A nanobody against a YCII-related domain-containing protein

A leucine jutted from one of the target's helices, with small alanines and a few acidic residues around it. The starting nanobody covered this spot on the target, a YCII-related domain-containing protein from the Terrabacteria group, and reached a neighboring helix and loops. Nothing was measured at the bench: all structures and outcomes were computed.

Target: MNQWLYRFTPGPRPELARGEGWTEADELVAAAHGEYLREAAEDGTVIMAGRSQDGVGPAMVVFAAADEADARAFMEGDPFVSSGLFGAELHPYRVAFWSNPAE

Starting nanobody: QVQLVESGGGLVQAGGSLRLSCTASGRTSDIILWAWFRQAPGKEREFLATVFPIGGSTYYMDSVKGRFTISRDKGKNTVYLQMDSLKPEDTAVYYCTALTDVSSSEFYWGQGTQVTVSS

Backbone model:
């Protein structure tokens, strides 16, 4: 199984990345996004998902997919992407090193 | 714009099932998510379930997870809510909603359909 990364890019309301201007509809998309990644992490598809804490670094998802078509389908299935709240860029990736973080 | 029409409500015995339908007209290619809400008398409107046309992702509130299923007929502008194991507490007006403009993030709403579950 190959490994891939997608990083989120700004959507039409860039203030959302700063936590500003979220509506009820946006919060629903965010809840669905969280469930999407949580379920994928539980089944081993998502290796890690996270975001920078400094307001300028990336938010990204590292995951497994058999080929680029499957990887793109997974990225585009993320409710943040499918709704258009954010864009995303897909890259082939390799997790070269991993440590087991303490609980 | 988008217009939404719900159907399939009615009276059903506890433990029974109903399937609600919601058909959209107008600029339906712009729909980026569909959702179902309900409002019982004297209560606030409650989100139930959503489906995203792109990717097909779904999301459910815990109160209905496992009993209700949202689905969409690809090629038709129709979304469904299959409601199983109905309880008197499920009695409410059920609303279909759709989101089309991420810039405004405001839902379009149907007129609602009444579901009454008798004990």

Numbering runs sequentially along each chain, not by an antibody scheme. Every swap was made in the binder, and each variant was compared with its parent, the best design up to then.

F52N changed CDR2's Phe52, which lay against the target's Val29, Ala32 and Pro79. The variant underperformed badly in silico and yielded no reliable model of the complex. A short, polar amide was probably a poor cover for that hydrophobic patch.

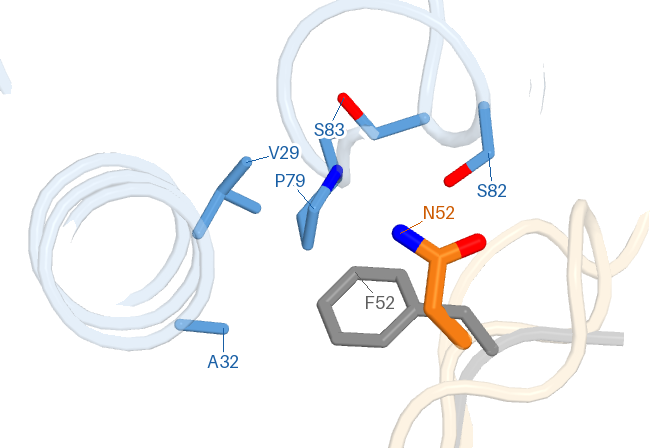
F52N laid onto the parent's pose near target Val29, Ala32 and Pro79, with the old side chain gray, the new one orange and target residues blue. Here and below, any dashes link polar atoms that lie close in one sampled model; only those that persist from model to model count as bonds in the text.

F52Y added a hydroxyl to the same ring, over the same target patch. Predicted binding was far weaker, and the binder could not be placed with confidence. The hydroxyl may have been crowded, or buried without a partner.

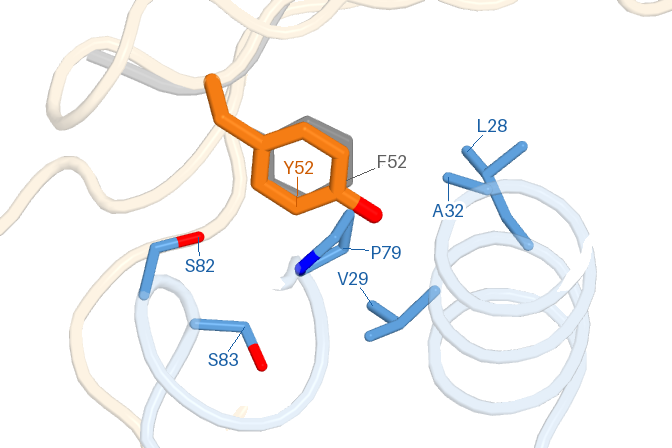
F52Y laid onto the parent's pose near target Val29, Ala32 and Pro79.

Y59N replaced the CDR2 tyrosine that spanned the target's Ala31, Ala32 and Glu35. The calculation strongly disfavored it, and no dependable pose emerged. Alanines leave a flat helix face that a ring can cover and asparagine probably could not.

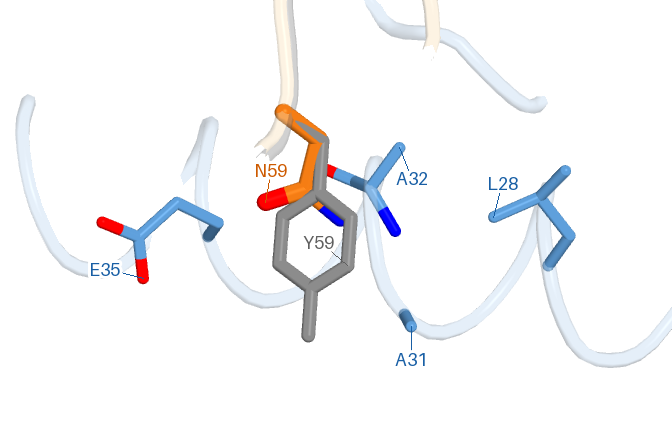
Y59N laid onto the parent's pose near target Ala31, Ala32 and Glu35.

S57V removed a CDR2 hydroxyl that hydrogen-bonded to the backbone of target Gly77. This variant outperformed its parent in silico and took its place. Val57 rested against the target's Tyr36, suggesting that nonpolar contact was worth more here than the hydrogen bond.

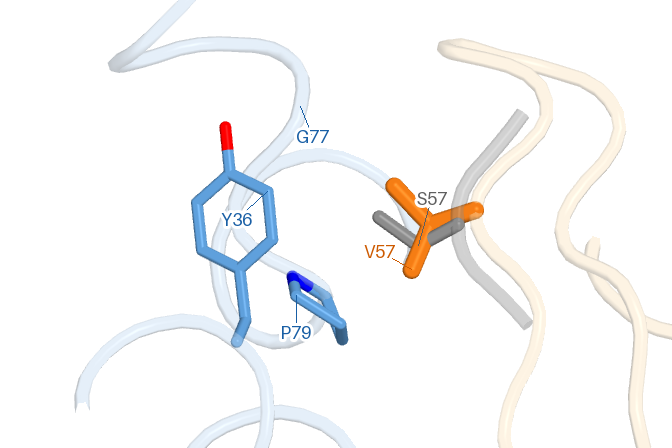
S57V with target Tyr36, Gly77 and Pro79.

I32H and F52M came together, altering CDR1's Ile32, which touched target Ser83, and Phe52 on its hydrophobic patch. The pair was computed to be unfavorable. His32 still met Ser83, while Met52 kept the target's Ala32 and Pro79 but lost Val29. Binder Tyr59 also slipped off target Ala32 and Glu35, and contacts around target Leu28 rearranged. Neither swap could be blamed alone.

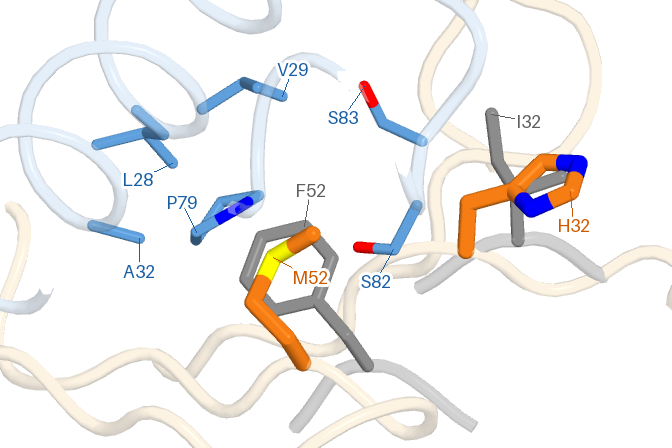
I32H and F52M with target Val29, Ala32, Pro79 and Ser83.

V57T put a hydroxyl in place of one methyl on the valine touching target Tyr36. Predicted binding was weaker. Thr57 restored the hydrogen bond to target Gly77 and reached Pro79, but left Tyr36. With the shape nearly unchanged, polarity was the likely cost.

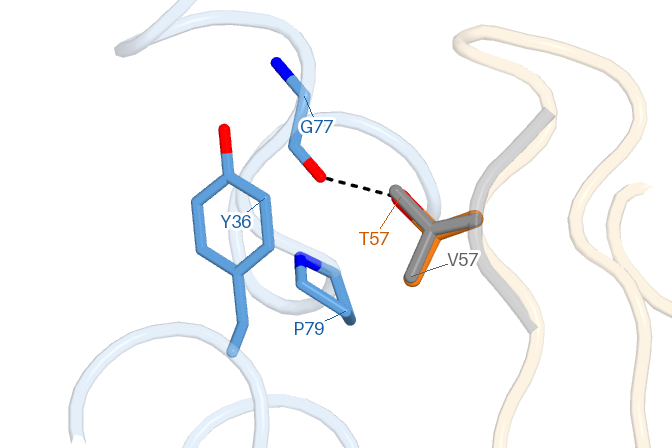
V57T with target Tyr36, Gly77 and Pro79.

F107H exchanged the CDR3 ring that sat on target Ala25. It underperformed by a wide margin in silico. His107 only grazed Ala25, although binder Val57 picked up target Pro79. A polar imidazole presumably made a poor partner for a bare methyl group.

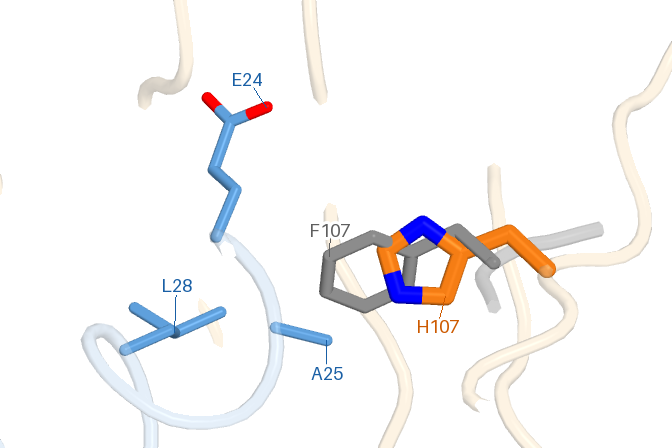
F107H with target Glu24, Ala25 and Leu28.

I32M and Y59T changed the binder's contact with target Ser83 and its ring over target Ala31, Ala32 and Glu35. The calculation disfavored the combination. Met32 stayed on Ser83, but Thr59 held only Ala32. Around target Leu28, binder Thr50 lost contact and Phe107 gained it. Reduced helix coverage would fit the Y59N result, though the two swaps were not separated.

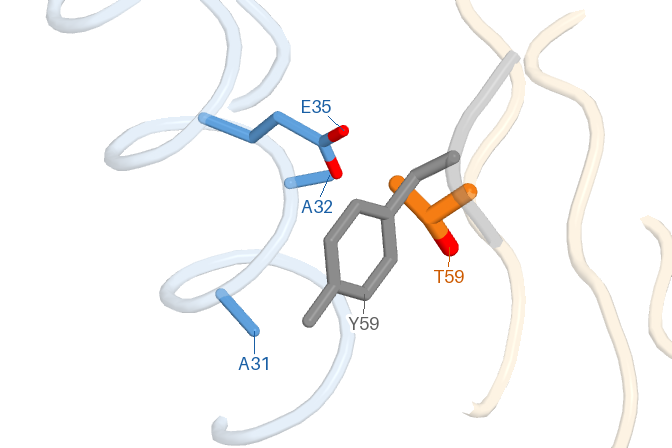
Y59T with target Ala31, Ala32 and Glu35.

L33I shifted the branch point of a CDR1 leucine that brushed the target's Leu28 and Val29. Predicted binding came out weaker. Ile33 brushed only Val29. Binder Phe52 and Val57 gained contacts, but in CDR3, Leu99 left target Ala25 and Ser103 lost its backbone hydrogen bond to target Arg13. Branching nearer the backbone may have nudged the adjacent loops.

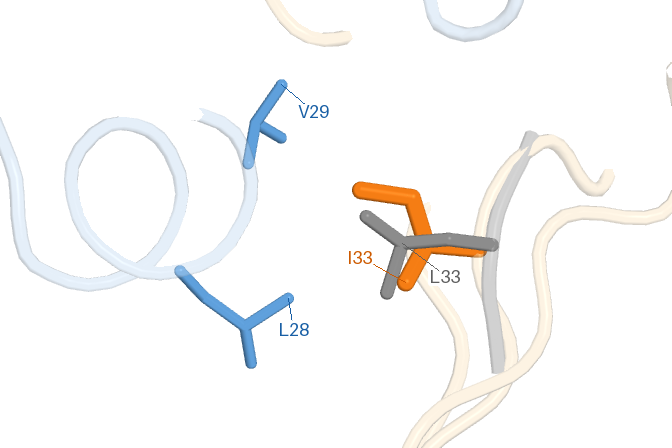
L33I with target Leu28 and Val29.

A35D placed a charge at the end of CDR1, where Ala35 lightly touched target Leu28. This was computed to be highly unfavorable, and the complex could not be modelled reliably. Burying a carboxylate beside a leucine would be costly, and it might also have disturbed the nanobody's fold.

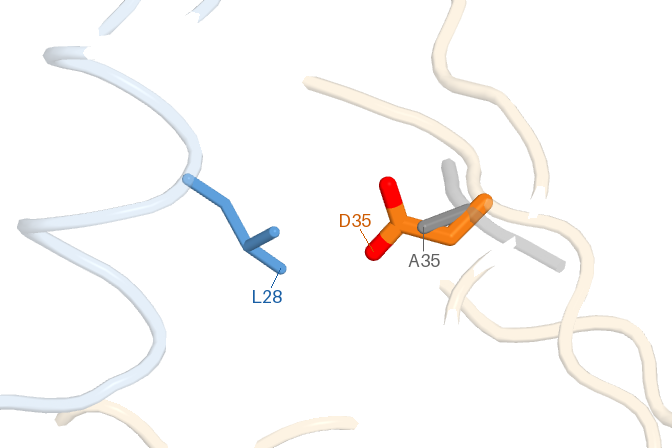
A35D laid onto the parent's pose near target Leu28.

S103W enlarged a CDR3 serine that made a backbone hydrogen bond with target Arg13. Predicted binding was essentially unchanged, so the parent stayed. Trp103 lost that bond and leaned on the target's Pro12, perhaps an even trade.

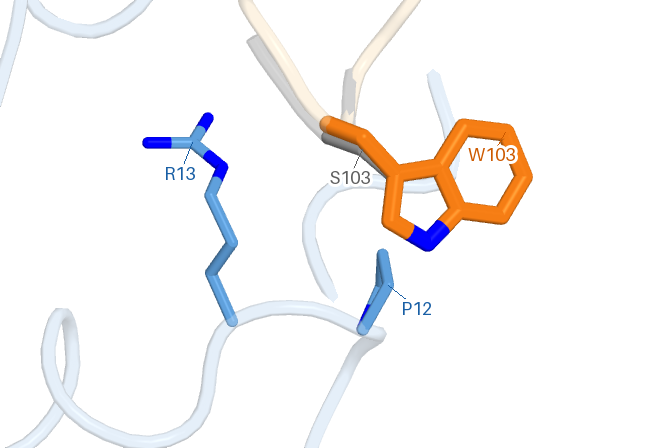
S103W with target Pro12 and Arg13.

S104Q and S105N were paired in CDR3. Ser104 skimmed target Thr23, while Ser105 lay against it and hydrogen-bonded to the target's Arg13, Thr23 and Asp26. The variant performed on a par with the parent in silico and was not kept. Gln104 had no lasting contact, and Asn105 touched Thr23 without the hydrogen bonds. Binder Arg45 lost its salt bridge to target Glu24, and Ser103 traded target Arg13 for Pro12. These polar links seemed individually dispensable.

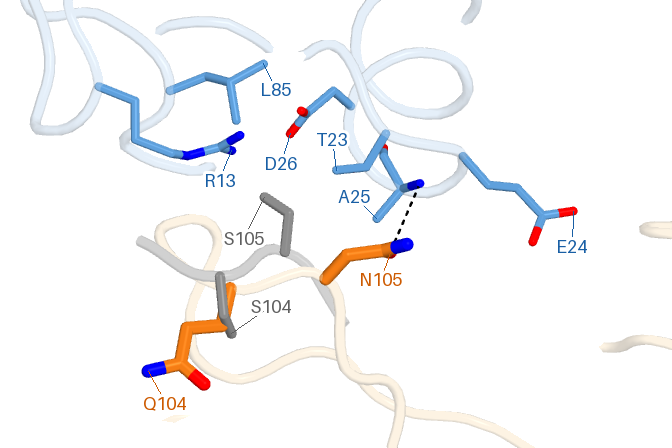
S104Q and S105N with target Arg13, Thr23 and Asp26.

S104T added a methyl to the serine skimming target Thr23. The calculation favored it, and it became the parent. Thr104 touched Thr23 just as lightly, while binder Val102 gained target Ser83. The residue's own contacts did not explain the gain; its branching may have steadied the loop.

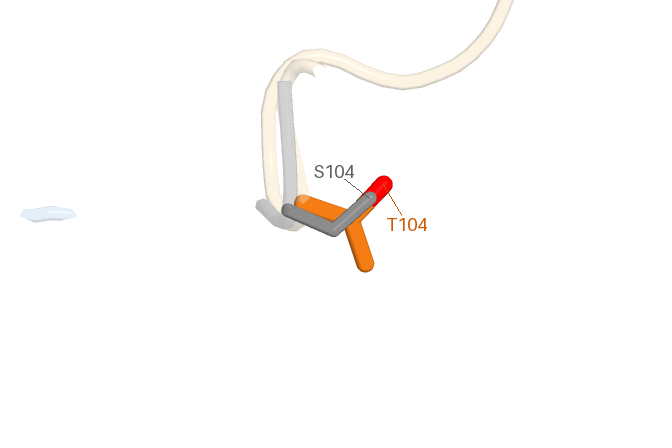
S104T, with no target residue close enough to be drawn.

L99F enlarged the CDR3 leucine resting on target Ala25. Predicted binding was much weaker, with no trustworthy pose. A rigid ring probably did not fit so close to the helix.

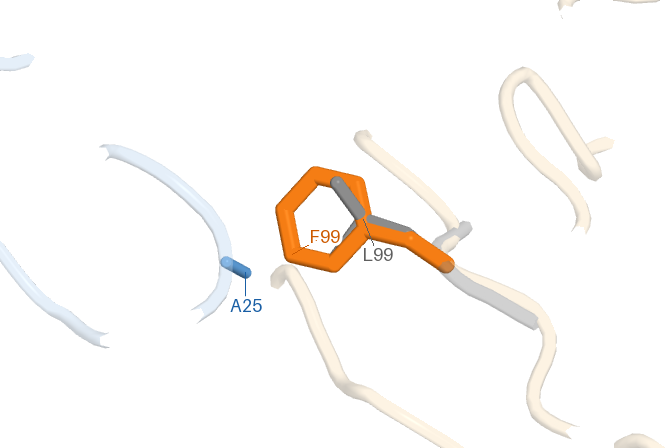
L99F laid onto the parent's pose near target Ala25.

P53V and F107L altered a CDR2 proline with no persistent target contact and the CDR3 ring then touching target Glu24 and Ala25. Together they outperformed the parent in silico and were carried forward. Val53 stayed clear of the target, Leu107 kept Ala25, and contact with target Ser83 passed from binder Val102 to Phe52. Either swap could have been responsible, but position 107 evidently did not need a ring.

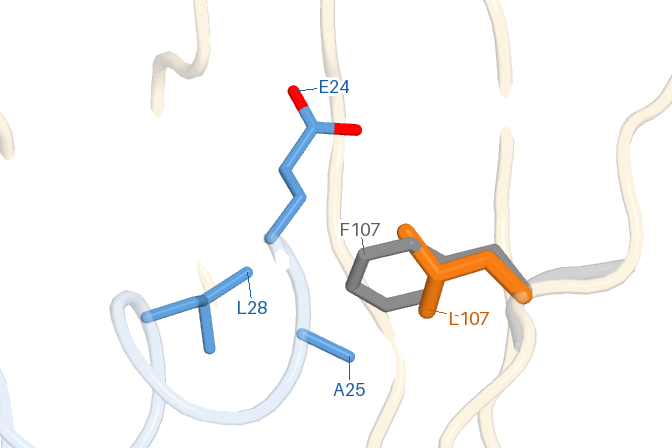
F107L with target Glu24, Ala25 and Leu28.

S105Y put a ring on the serine bonded to the target's Arg13, Thr23 and Asp26. The swap was strongly disfavored by the calculation. Tyr105 lay on target Arg13 and Leu85 without those bonds, while binder Val102 lost target Gly84 and Leu85, and Phe37 lost target Glu24. Since the Asn105 variant had shed the same bonds without penalty, bulk that displaced Val102 was the likelier cause.

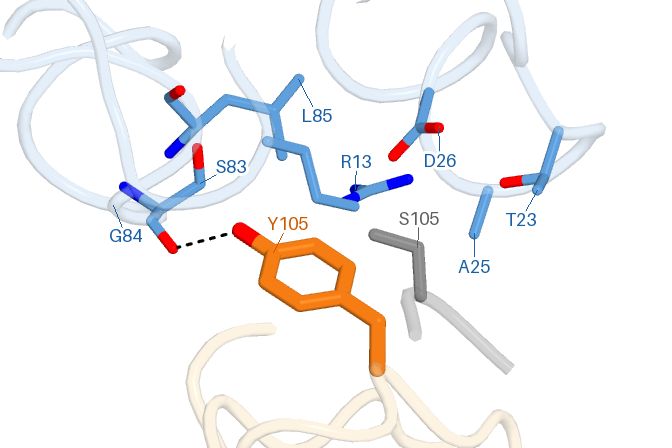
S105Y with target Arg13, Thr23, Asp26 and Leu85.

V57T was applied to the current parent, whose Val57 touched both Tyr36 and Pro79 of the target. It was computed to be very unfavorable, and no pose was convincing. A polar group again seemed ill suited here, though the contacts did not explain why the penalty had grown.

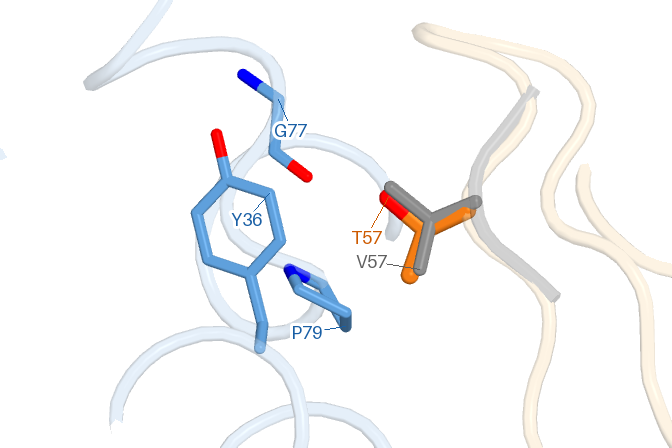
V57T laid onto the parent's pose near target Tyr36, Gly77 and Pro79.

F52L trimmed the ring that now covered the target's Val29, Ala32, Pro79 and Ser83. Predicted binding was about the same, and the parent was retained. Leu52 held only Pro79, but binder Val57, Val102 and Leu107 picked up target Ala32, Ser83 and Leu28, respectively. Binder Tyr59 left Ala32, and Lys65 lost its salt bridge to target Glu35. A smaller hydrocarbon apparently sufficed when other residues filled in.

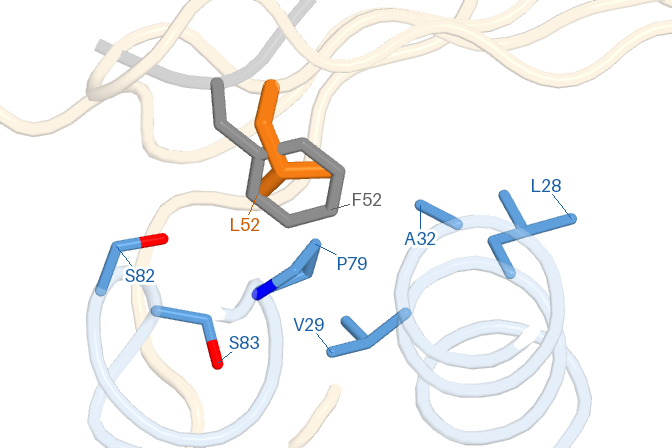
F52L with target Val29, Ala32, Pro79 and Ser83.

The best design overall carried P53V, S57V, S104T and F107L. Its predicted binding was far stronger than that of the starting nanobody, and its interface was modelled with confidence.

Final nanobody: QVQLVESGGGLVQAGGSLRLSCTASGRTSDIILWAWFRQAPGKEREFLATVFVIGGVTYYMDSVKGRFTISRDKGKNTVYLQMDSLKPEDTAVYYCTALTDVSTSELYWGQGTQVTVSS

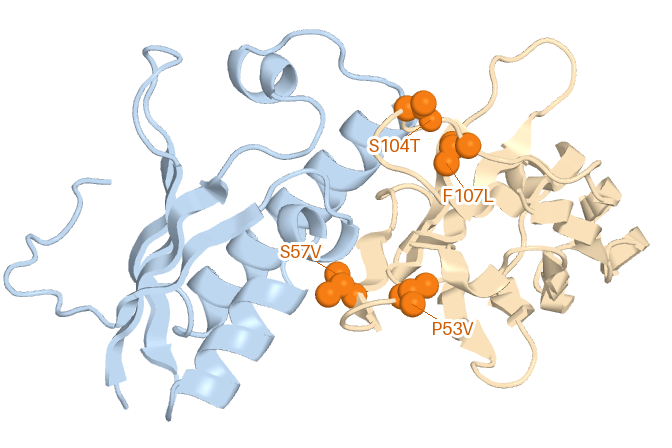
The whole final complex, with the target pale blue, the binder pale orange and side chains that differ from the start as orange spheres.

For this target, the predictions favored close nonpolar cover of its helices. Target Leu28 was enclosed by binder Leu33, Phe37, Phe47 and Thr50, and target Ala25 was met by Leu99 and Leu107. In CDR2, the calculations preferred phenylalanine or leucine at 52 against target Pro79, valine at 57 against Tyr36, and tyrosine at 59 across Ala31, Ala32 and Glu35. In CDR3, they favored threonine at 104 and a small residue at 105, leaving Val102 room on the target's Pro12, Gly84 and Leu85.

Salt bridges to target Glu24 and Glu35 and hydrogen bonds to Arg13 lined the rim, but looked more negotiable. The predictions argued against polar swaps at binder positions 52, 57 and 107, a short side chain at 59, a negative charge at 35, isoleucine at 33, and aromatic bulk at 99 or 105.